Interviewer: The target is YolD-like protein: MNKDRAKIFSSFNPLSTLEKALKAQEREKSEKLDLDESKIEENLNKISKLKPADKVKITYYDGQGYVSIEGLVSNVNLMDKSLTVVKTRVKFDDIYAVEVGL

The starting nanobody, numbered sequentially, is: EVQLVESGGGVVQPGRSLRLSCAASGFTISNKGMSWVRQAPGKGLEWIGDILRDGNTIYNPSLKSLVTISRDDSTNTLYLQMNSLRAEDTAIYYCAKGPLLLKSEPNLWGKGTLVTVSS

Modelled complex:
Amino acid sequence: MNKDRAKIFSSFNPLSTLEKALKAQEREKSEKLDLDESKIEENLNKISKLKPADKVKITYYDGQGYVSIEGLVSNVNLMDKSLTVVKTRVKFDDIYAVEVGL
Amino acid sequence: EVQLVESGGGVVQPGRSLRLSCAASGFTISNKGMSWVRQAPGKGLEWIGDILRDGNTIYNPSLKSLVTISRDDSTNTLYLQMNSLRAEDTAIYYCAKGPLLLKSEPNLWGKGTLVTVSS
């Protein structure tokens, strides 16, 4: 059990320095965000208007955290609920944000 | 009590049109996205379309020319207009709370209304 739960400046130099180094090394897994209804509808409005060759930047959950890719839309598949940007196929359910143009 | 009740189903002849209703109680449909789905005999659920809070509609591409989703905020009722019905449109039709294009699992949907297209 961790004795440092007592919350006295337990971040004293030696331990805090090591913990920072380990965290910087892999700040890895983050949880998938639950989008509120307003954000969902914003994303749906944008996705429903996309066509092949449109320029987009999408931010999506890749199983470990959120990443962004930028490029041309290759396909919008409403039946499969997926958007493909260049060669990366992303399910709509994993999309956090869509930026169209530029 | 939050509830969705579909109505307007029945037996219709091929080529006819039919309008289904979905009466909502316990919440205001204009504050939510809503959807229609259907299930033909022996088949899985087929998404028909969504209507968003701002009134924008998004349809299954294979049904887009045959269906129209609308709502009446004064009666808190969602509608599905279906045209040029064919035997393959025979199904149980359900409305659901929330748009389903981004989510595959509605938390609330009705008991359905059966549409049979038969001569």
């Amino acid at each position: 059990m961790n004795k440092d739960r007592a919350k006295i400046f337990s971040s004293f130099n030696p331990l805090s320095t090591l913990e920072k180094a380990l965290k910087a090394q892999e700040r890895e897994k983050s949880e998938k965000l639950d989008l509120d209804e307003s954000k969902i509808e914003e994303n749906l409005n944008k996705i429903s208007k996309l066509k092949p060759a449109d320029k987009v930047k999408i931010t999506y959950y890749d199983g470990q955290g959120y990443v962004s890719i930028e490029g041309l839309v290759s396909n919008v598949n409403l039946m499969d609920k997926s958007l493909t940007v260049v060669k990366t196929r992303v399910k709509f359910d994993d999309i956090y944000a869509v930026e169209v143009g530029l | 009590e939050v509830q969705l009740v579909e109505s307007g189903g029945g037996v219709v002849q091929p080529g006819r049109s039919l309008r289904l209703s979905c009466a909502a109680s316990g919440f205001t449909i204009s504050n939510k996205g809503m959807s229609w789905v259907r299930q033909a005999p022996g088949k899985g659920l087929e998404w028909i379309g969504d209507i968003l809070r701002d009134g924008n509609t998004i349809y299954n591409p294979s049904l887009k020319s045959l269906v129209t989703i609308s709502r009446d905020d004064s009666t808190n009722t969602l509608y599905l207009q279906m045209n040029s019905l064919r035997a393959e449109d025979t199904a149980i039709y359900y409305c659901a709370k929330g748009p389903l294009l981004l989510k595959s699992e509605p938390n609330l949907w009705g008991k359905g209304t059966l549409v049979t297209v038969s001569s």

Designer: All structures and binding effects here are computed, and would need experiments to confirm them.

Interviewer: What does N56D+L101F+S104F do?

Designer: The binder's Asn56 hydrogen-bonds to target Asn45, Leu101 rests against target Leu44, Leu78 and Phe92, and Ser104 grazes target Lys81. The variant ranks worse and has no reliable pose. The phenylalanines may crowd the interface, but no mutation is tested alone.

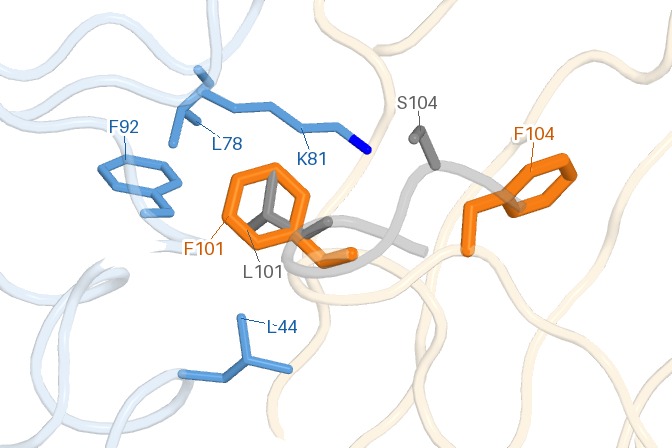
L101F+S104F is shown near target Leu44, Leu78, Lys81 and Phe92, with old side chains gray, new ones orange and target residues blue. Dashes in these pictures mark polar contacts in a single prediction; the text goes by what most predictions agree on, which may be fewer bonds.

Interviewer: How about R53K+K103Y?

Designer: Arg53, in CDR2, touches target Ser38 and forms a salt bridge with Glu41. Lys103, in CDR3, brushes target Ile40 and Lys81. This ranks about the same, so the start remains the working design. Lys53 keeps a backbone hydrogen bond to Glu41 but lacks the salt bridge, while Tyr103 meets target Asp93, perhaps compensating.

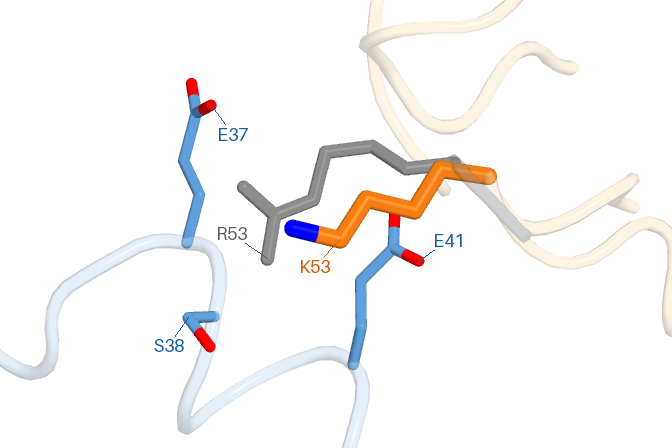
R53K is shown beside target Glu37, Ser38 and Glu41.

Interviewer: And L52Y+D54L?

Designer: In CDR2, Leu52 lies against target Glu41 and Leu44, and Asp54 hydrogen-bonds to target Asn45. The ranking hardly moves, and neither mutation is kept. Both new side chains touch Asn45 in a shifted pose, but Arg53 loses contacts, which may cancel any gain.

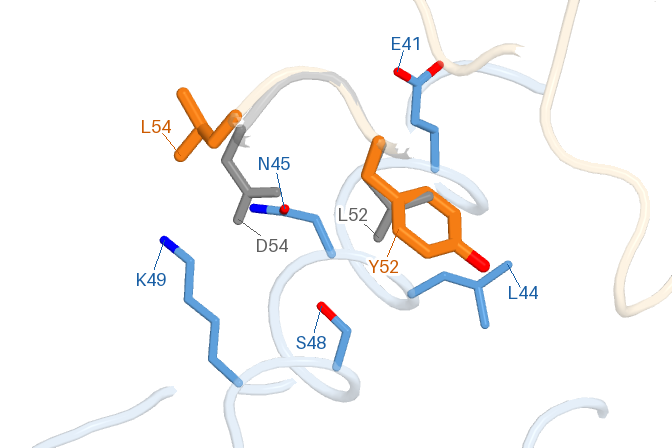
L52Y+D54L appears near target Glu41, Leu44 and Asn45, with the old binder laid onto the new pose.

Interviewer: What happens with R53Y+D54N+L101V+S104R?

Designer: Arg53 and Asp54 hold the target helix at Glu41 and Asn45, Leu101 covers the hydrophobic patch around target Leu78, and Ser104 skims target Lys81. The result is a poorer predicted binder that cannot be placed confidently. Removing a salt bridge while shortening a hydrophobic contact could loosen both loops.

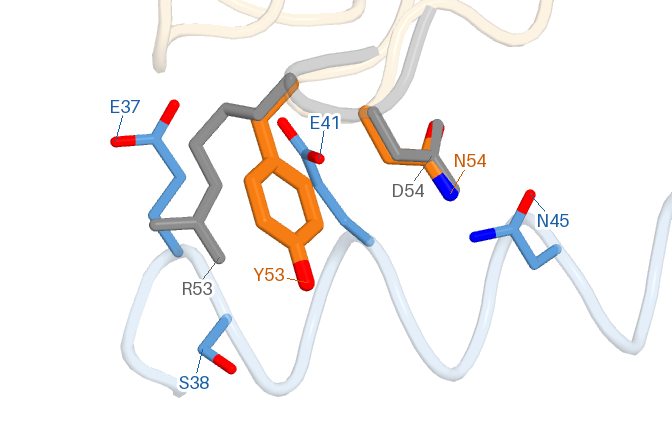
R53Y+D54N is overlaid on the earlier pose near target Glu37, Glu41 and Asn45.

Interviewer: What about G33E+L102Y?

Designer: In CDR1, the Gly33 backbone hydrogen-bonds to target Glu37 and Glu41. Leu102 nestles among target Ile40, Leu44 and Phe92. This ranks worse, with an uncertain pose. The new glutamate may be repelled by the target's own, and tyrosine may be too bulky.

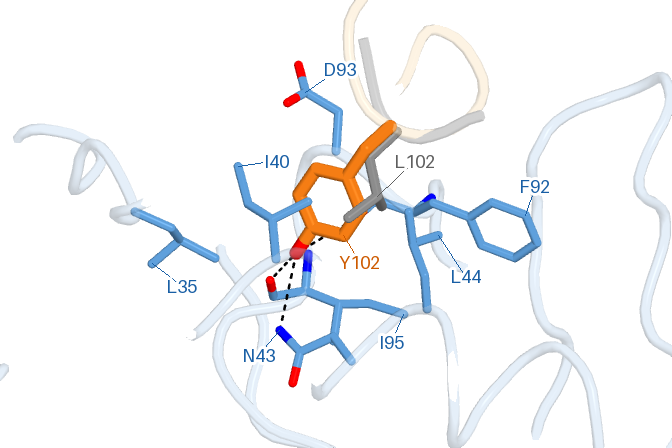
L102Y is shown among target Ile40, Leu44 and Phe92.

Interviewer: How does R53Y+N56D+S104D fare?

Designer: The old residues meet target Glu41, Asn45 and, faintly, Lys81, respectively. It also ranks worse, leaving the start in place. There are no dependable contacts to read, but removing a positive charge and adding negative ones plausibly suits an acidic helix poorly.

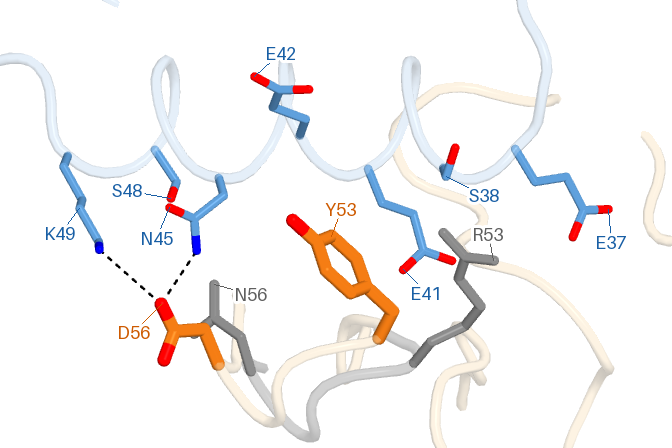
R53Y+N56D is shown near target Glu37, Glu41, Glu42 and Asn45.

Interviewer: And D54L+L102S+K103L+N107D?

Designer: Asp54 bonds to target Asn45, Leu102 sits against target Ile40, Leu44 and Phe92, Lys103 grazes target Ile40 and Lys81, and Asn107 has no steady partner. This ranks better and becomes the working design. Leu103 makes a backbone hydrogen bond with Lys81, framework Trp47 reaches target Leu78, and Leu52 picks up Asn45. Yet Leu54 and Ser102 only skim the target, Asp107 stays free, and Arg53 loses its salt bridge, so the contacts explain the gain only partly.

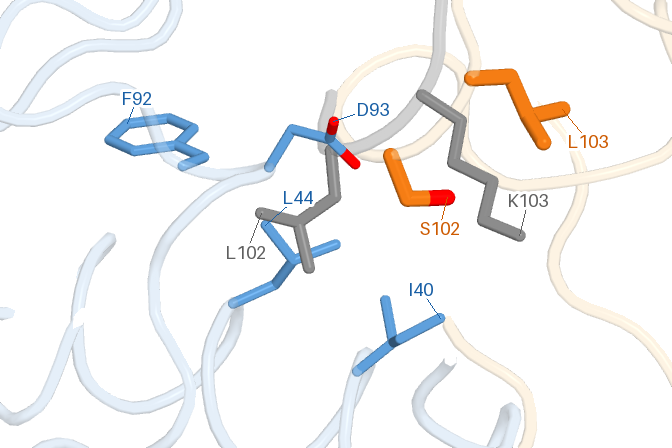
L102S+K103L is shown near target Ile40, Leu44, Phe92 and Asp93.

Interviewer: From there, what does G33K+S102T do?

Designer: Gly33 now lightly touches target Glu41, and Ser102 brushes target Ile40 and Leu44. The variant ranks far worse, without a trustworthy pose. Either charge at binder position 33 has now accompanied a loss, suggesting limited room, though neither was tried alone.

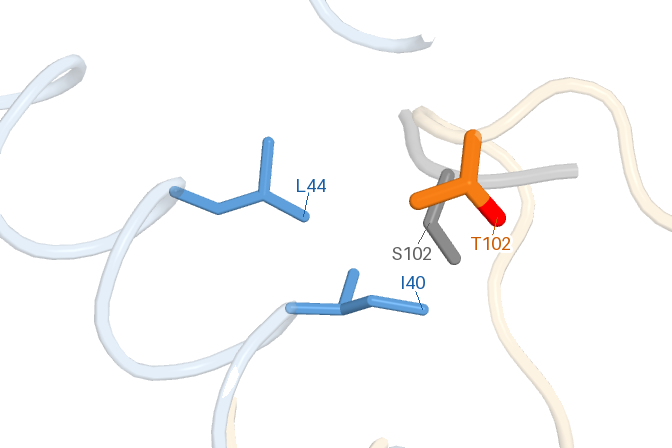
S102T is shown beside target Ile40 and Leu44.

Interviewer: What about L52Y+N56F?

Designer: Leu52 contacts target Glu41, Leu44 and Asn45, and Asn56 hydrogen-bonds to that same Asn45. The pair gives a better predicted binder and is carried forward. Tyr52 lies over Glu41 and Leu44, Phe56 over Glu41 and Asn45, and Arg53 gains salt bridges to target Glu37 and Glu41. The broad rings probably cover the helix more fully. L52Y brought no net gain earlier, so Phe56 or the changed surroundings may matter.

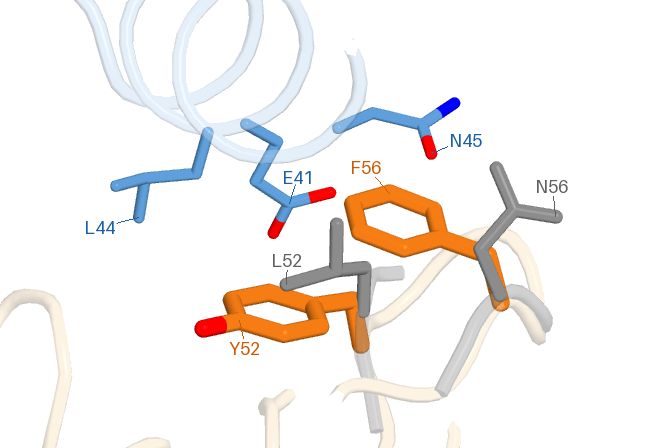
L52Y+N56F is shown against target Glu41, Leu44 and Asn45.

Interviewer: How does R53Q+F56D+I58T compare?

Designer: Arg53 has those salt bridges and a hydrogen bond to target Ser38, Phe56 covers target Glu41 and Asn45, and Ile58 touches target Leu44 and Ser48. It ranks far worse. The binder adopts a different pose, with Gln53 near target Leu33, Asp34 and Leu35, Asp56 bonded to target Tyr96, and Thr58 disengaged. CDR2 seems to have lost the charge and hydrophobic surface that matched the helix.

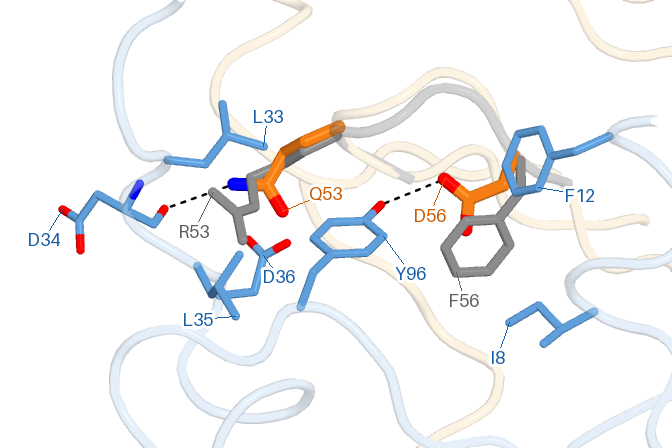
R53Q+F56D appears near target Leu33, Asp34, Leu35 and Tyr96, with the old binder laid onto the new pose.

Interviewer: And I58L+G98R?

Designer: Ile58 leans on target Leu44 and Ser48, while Gly98 makes no lasting contact. This round ranks worse. The pose shifts, Leu58 moves to target Leu78, and binder Asp50 pairs with target Lys81. However, Arg98 also lies close to that lysine, and Arg53 loses its bridge to target Glu41. Repulsion in this arrangement may outweigh the gains.

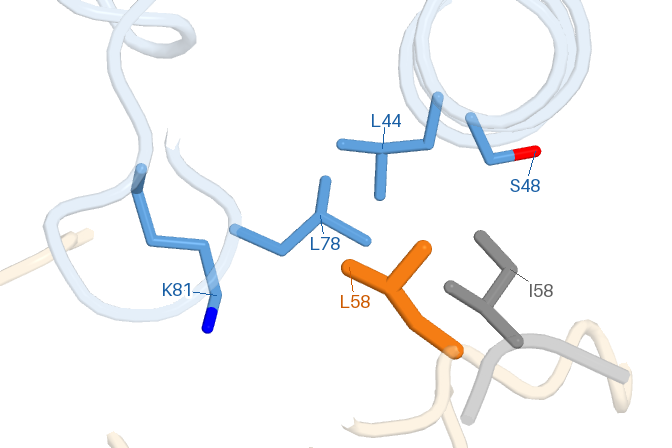
I58L is shown with target Leu44, Ser48, Leu78 and Lys81.

Interviewer: What comes of Y52K+F56H+L101M+L103D?

Designer: Tyr52 and Phe56 cover the target helix, Leu101 occupies the hydrophobic patch, and Leu103 has its backbone bond to target Lys81. The variant is a far poorer predicted binder with no clear placement. Swapping largely hydrophobic side chains for charged or polar ones may be responsible.

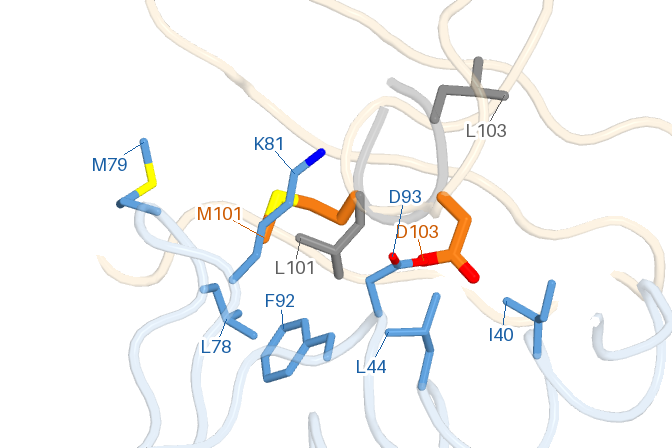
L101M+L103D is overlaid on the earlier pose near target Leu44, Leu78, Lys81 and Phe92.

Interviewer: What about N31D+I58L+L101R+L103A?

Designer: Asn31 has no steady contact. Ile58 meets target Leu44 and Ser48, Leu101 meets target Leu44, Leu78 and Phe92, and Leu103 bonds to target Lys81. This ranks better and becomes the working design. In a shifted pose, Arg101 forms a salt bridge with target Asp93 and hydrogen-bonds to the target backbone at Phe92, Asp93 and Ile95. Leu58 touches Leu78 and Lys81, Ala103 touches target Asp80, and Asp31 stays free. As with I58L+G98R, Asp50 gains a bridge to Lys81 and Arg53 loses one to target Glu41. Arginine's reach and hydrogen bonding at 101 could be the difference.

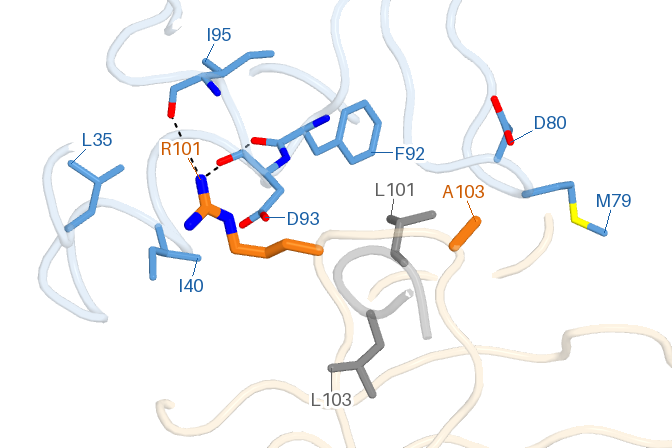
L101R+L103A appears near target Asp80, Phe92, Asp93 and Ile95, with the old binder laid onto the new pose.

Interviewer: How does Y52F+R53H+R101K+S102K do?

Designer: Tyr52 rests on target Glu41 and Leu44, Arg53 pairs with target Glu37, Arg101 holds the region around target Asp93, and Ser102 grazes target Lys81. It ranks far worse. Phe52 keeps the ring's contacts, but His53 lacks the salt bridge, Lys101 only brushes target Met79 and Lys81, and Lys102 finds no partner. Charge alone seems insufficient at 101, perhaps because lysine lacks arginine's forked hydrogen-bonding group.

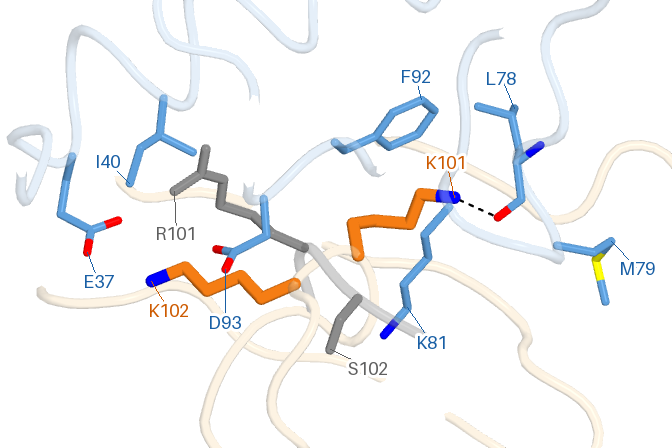
R101K+S102K is shown with target Met79, Lys81, Phe92 and Asp93.

Interviewer: And G98R+A103L+P106F?

Designer: Ala103 touches target Asp80, while Gly98 and Pro106 have no stable contacts. The result is a better predicted binder, and the mutations are kept. Leu103 lies against target Phe92 and Asp93, with a backbone hydrogen bond to the latter. Arg101 gains a salt bridge to target Asp34 but releases Ile40 and the Phe92 backbone, and binder Leu100 loses its bond to target Lys81. Arg98 shows no close approach to Lys81 this time, and neither it nor Phe106 steadily touches the target. Leucine's larger surface may help, though the others could reshape the loop.

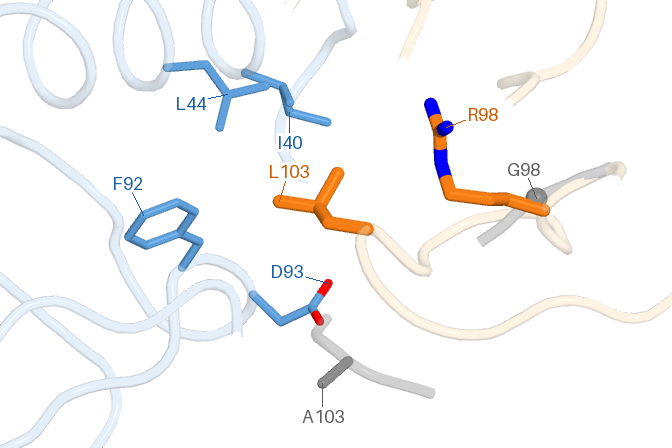
A103L+G98R appears with target Ile40, Leu44, Phe92 and Asp93, with the old binder laid onto the new pose.

Interviewer: What does Y52K+R53E+S102Y do?

Designer: Tyr52 covers target Glu41 and Leu44, Arg53 bridges to target Glu37, and Ser102 skims target Asp93. This ranks far worse, and no convincing pose emerges. Glu53 would probably face like charges, while losing the ring at 52 or adding bulk at 102 could contribute.

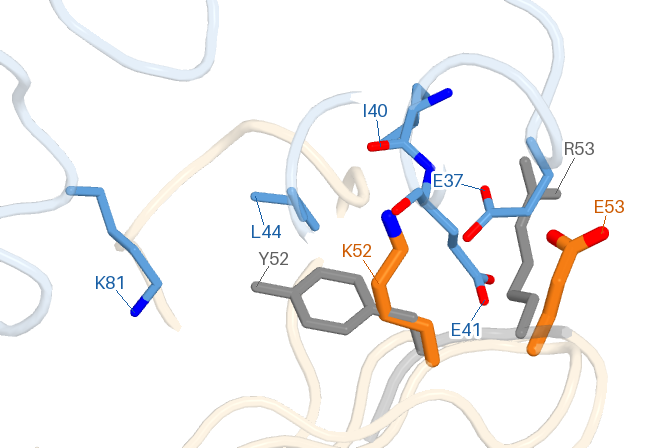
R53E+Y52K is overlaid on the earlier pose near target Glu37, Glu41 and Leu44.

Interviewer: Which design is best overall?

Designer: The working design carrying N31D+L52Y+D54L+N56F+I58L+G98R+L101R+L102S+K103L+P106F+N107D ranks far better than the start and has a confident predicted interface. Its sequence is: EVQLVESGGGVVQPGRSLRLSCAASGFTISDKGMSWVRQAPGKGLEWIGDIYRLGFTLYNPSLKSLVTISRDDSTNTLYLQMNSLRAEDTAIYYCAKRPLRSLSEFDLWGKGTLVTVSS

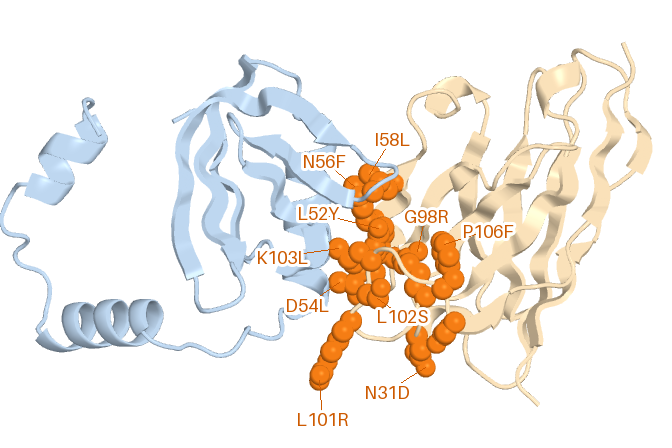
The whole complex shows the target in pale blue and the binder in pale orange, with side chains that differ from the start as orange spheres.

Interviewer: What does this target want from a binder?

Designer: Along the target helix from Glu37 to Asn45, the predictions favor aromatic rings at binder positions 52 and 56, leucine at 54 and a positive residue at 53, supported by CDR2 backbone hydrogen bonds to Glu41. Around target Leu78, Met79 and Lys81, they favor hydrophobic contact from binder Trp47, Leu58 and Pro61, plus a salt bridge from Asp50. In CDR3, they favor arginine at 101 reaching a target aspartate, and leucine at 103 against target Phe92.

They disfavor variants with a charged residue at binder position 33, lysine at 52, aspartate at 56, no positive charge at 53, or tyrosine at 102. Because the mutations came in groups, these preferences are inferences that may depend on neighboring residues and the pose.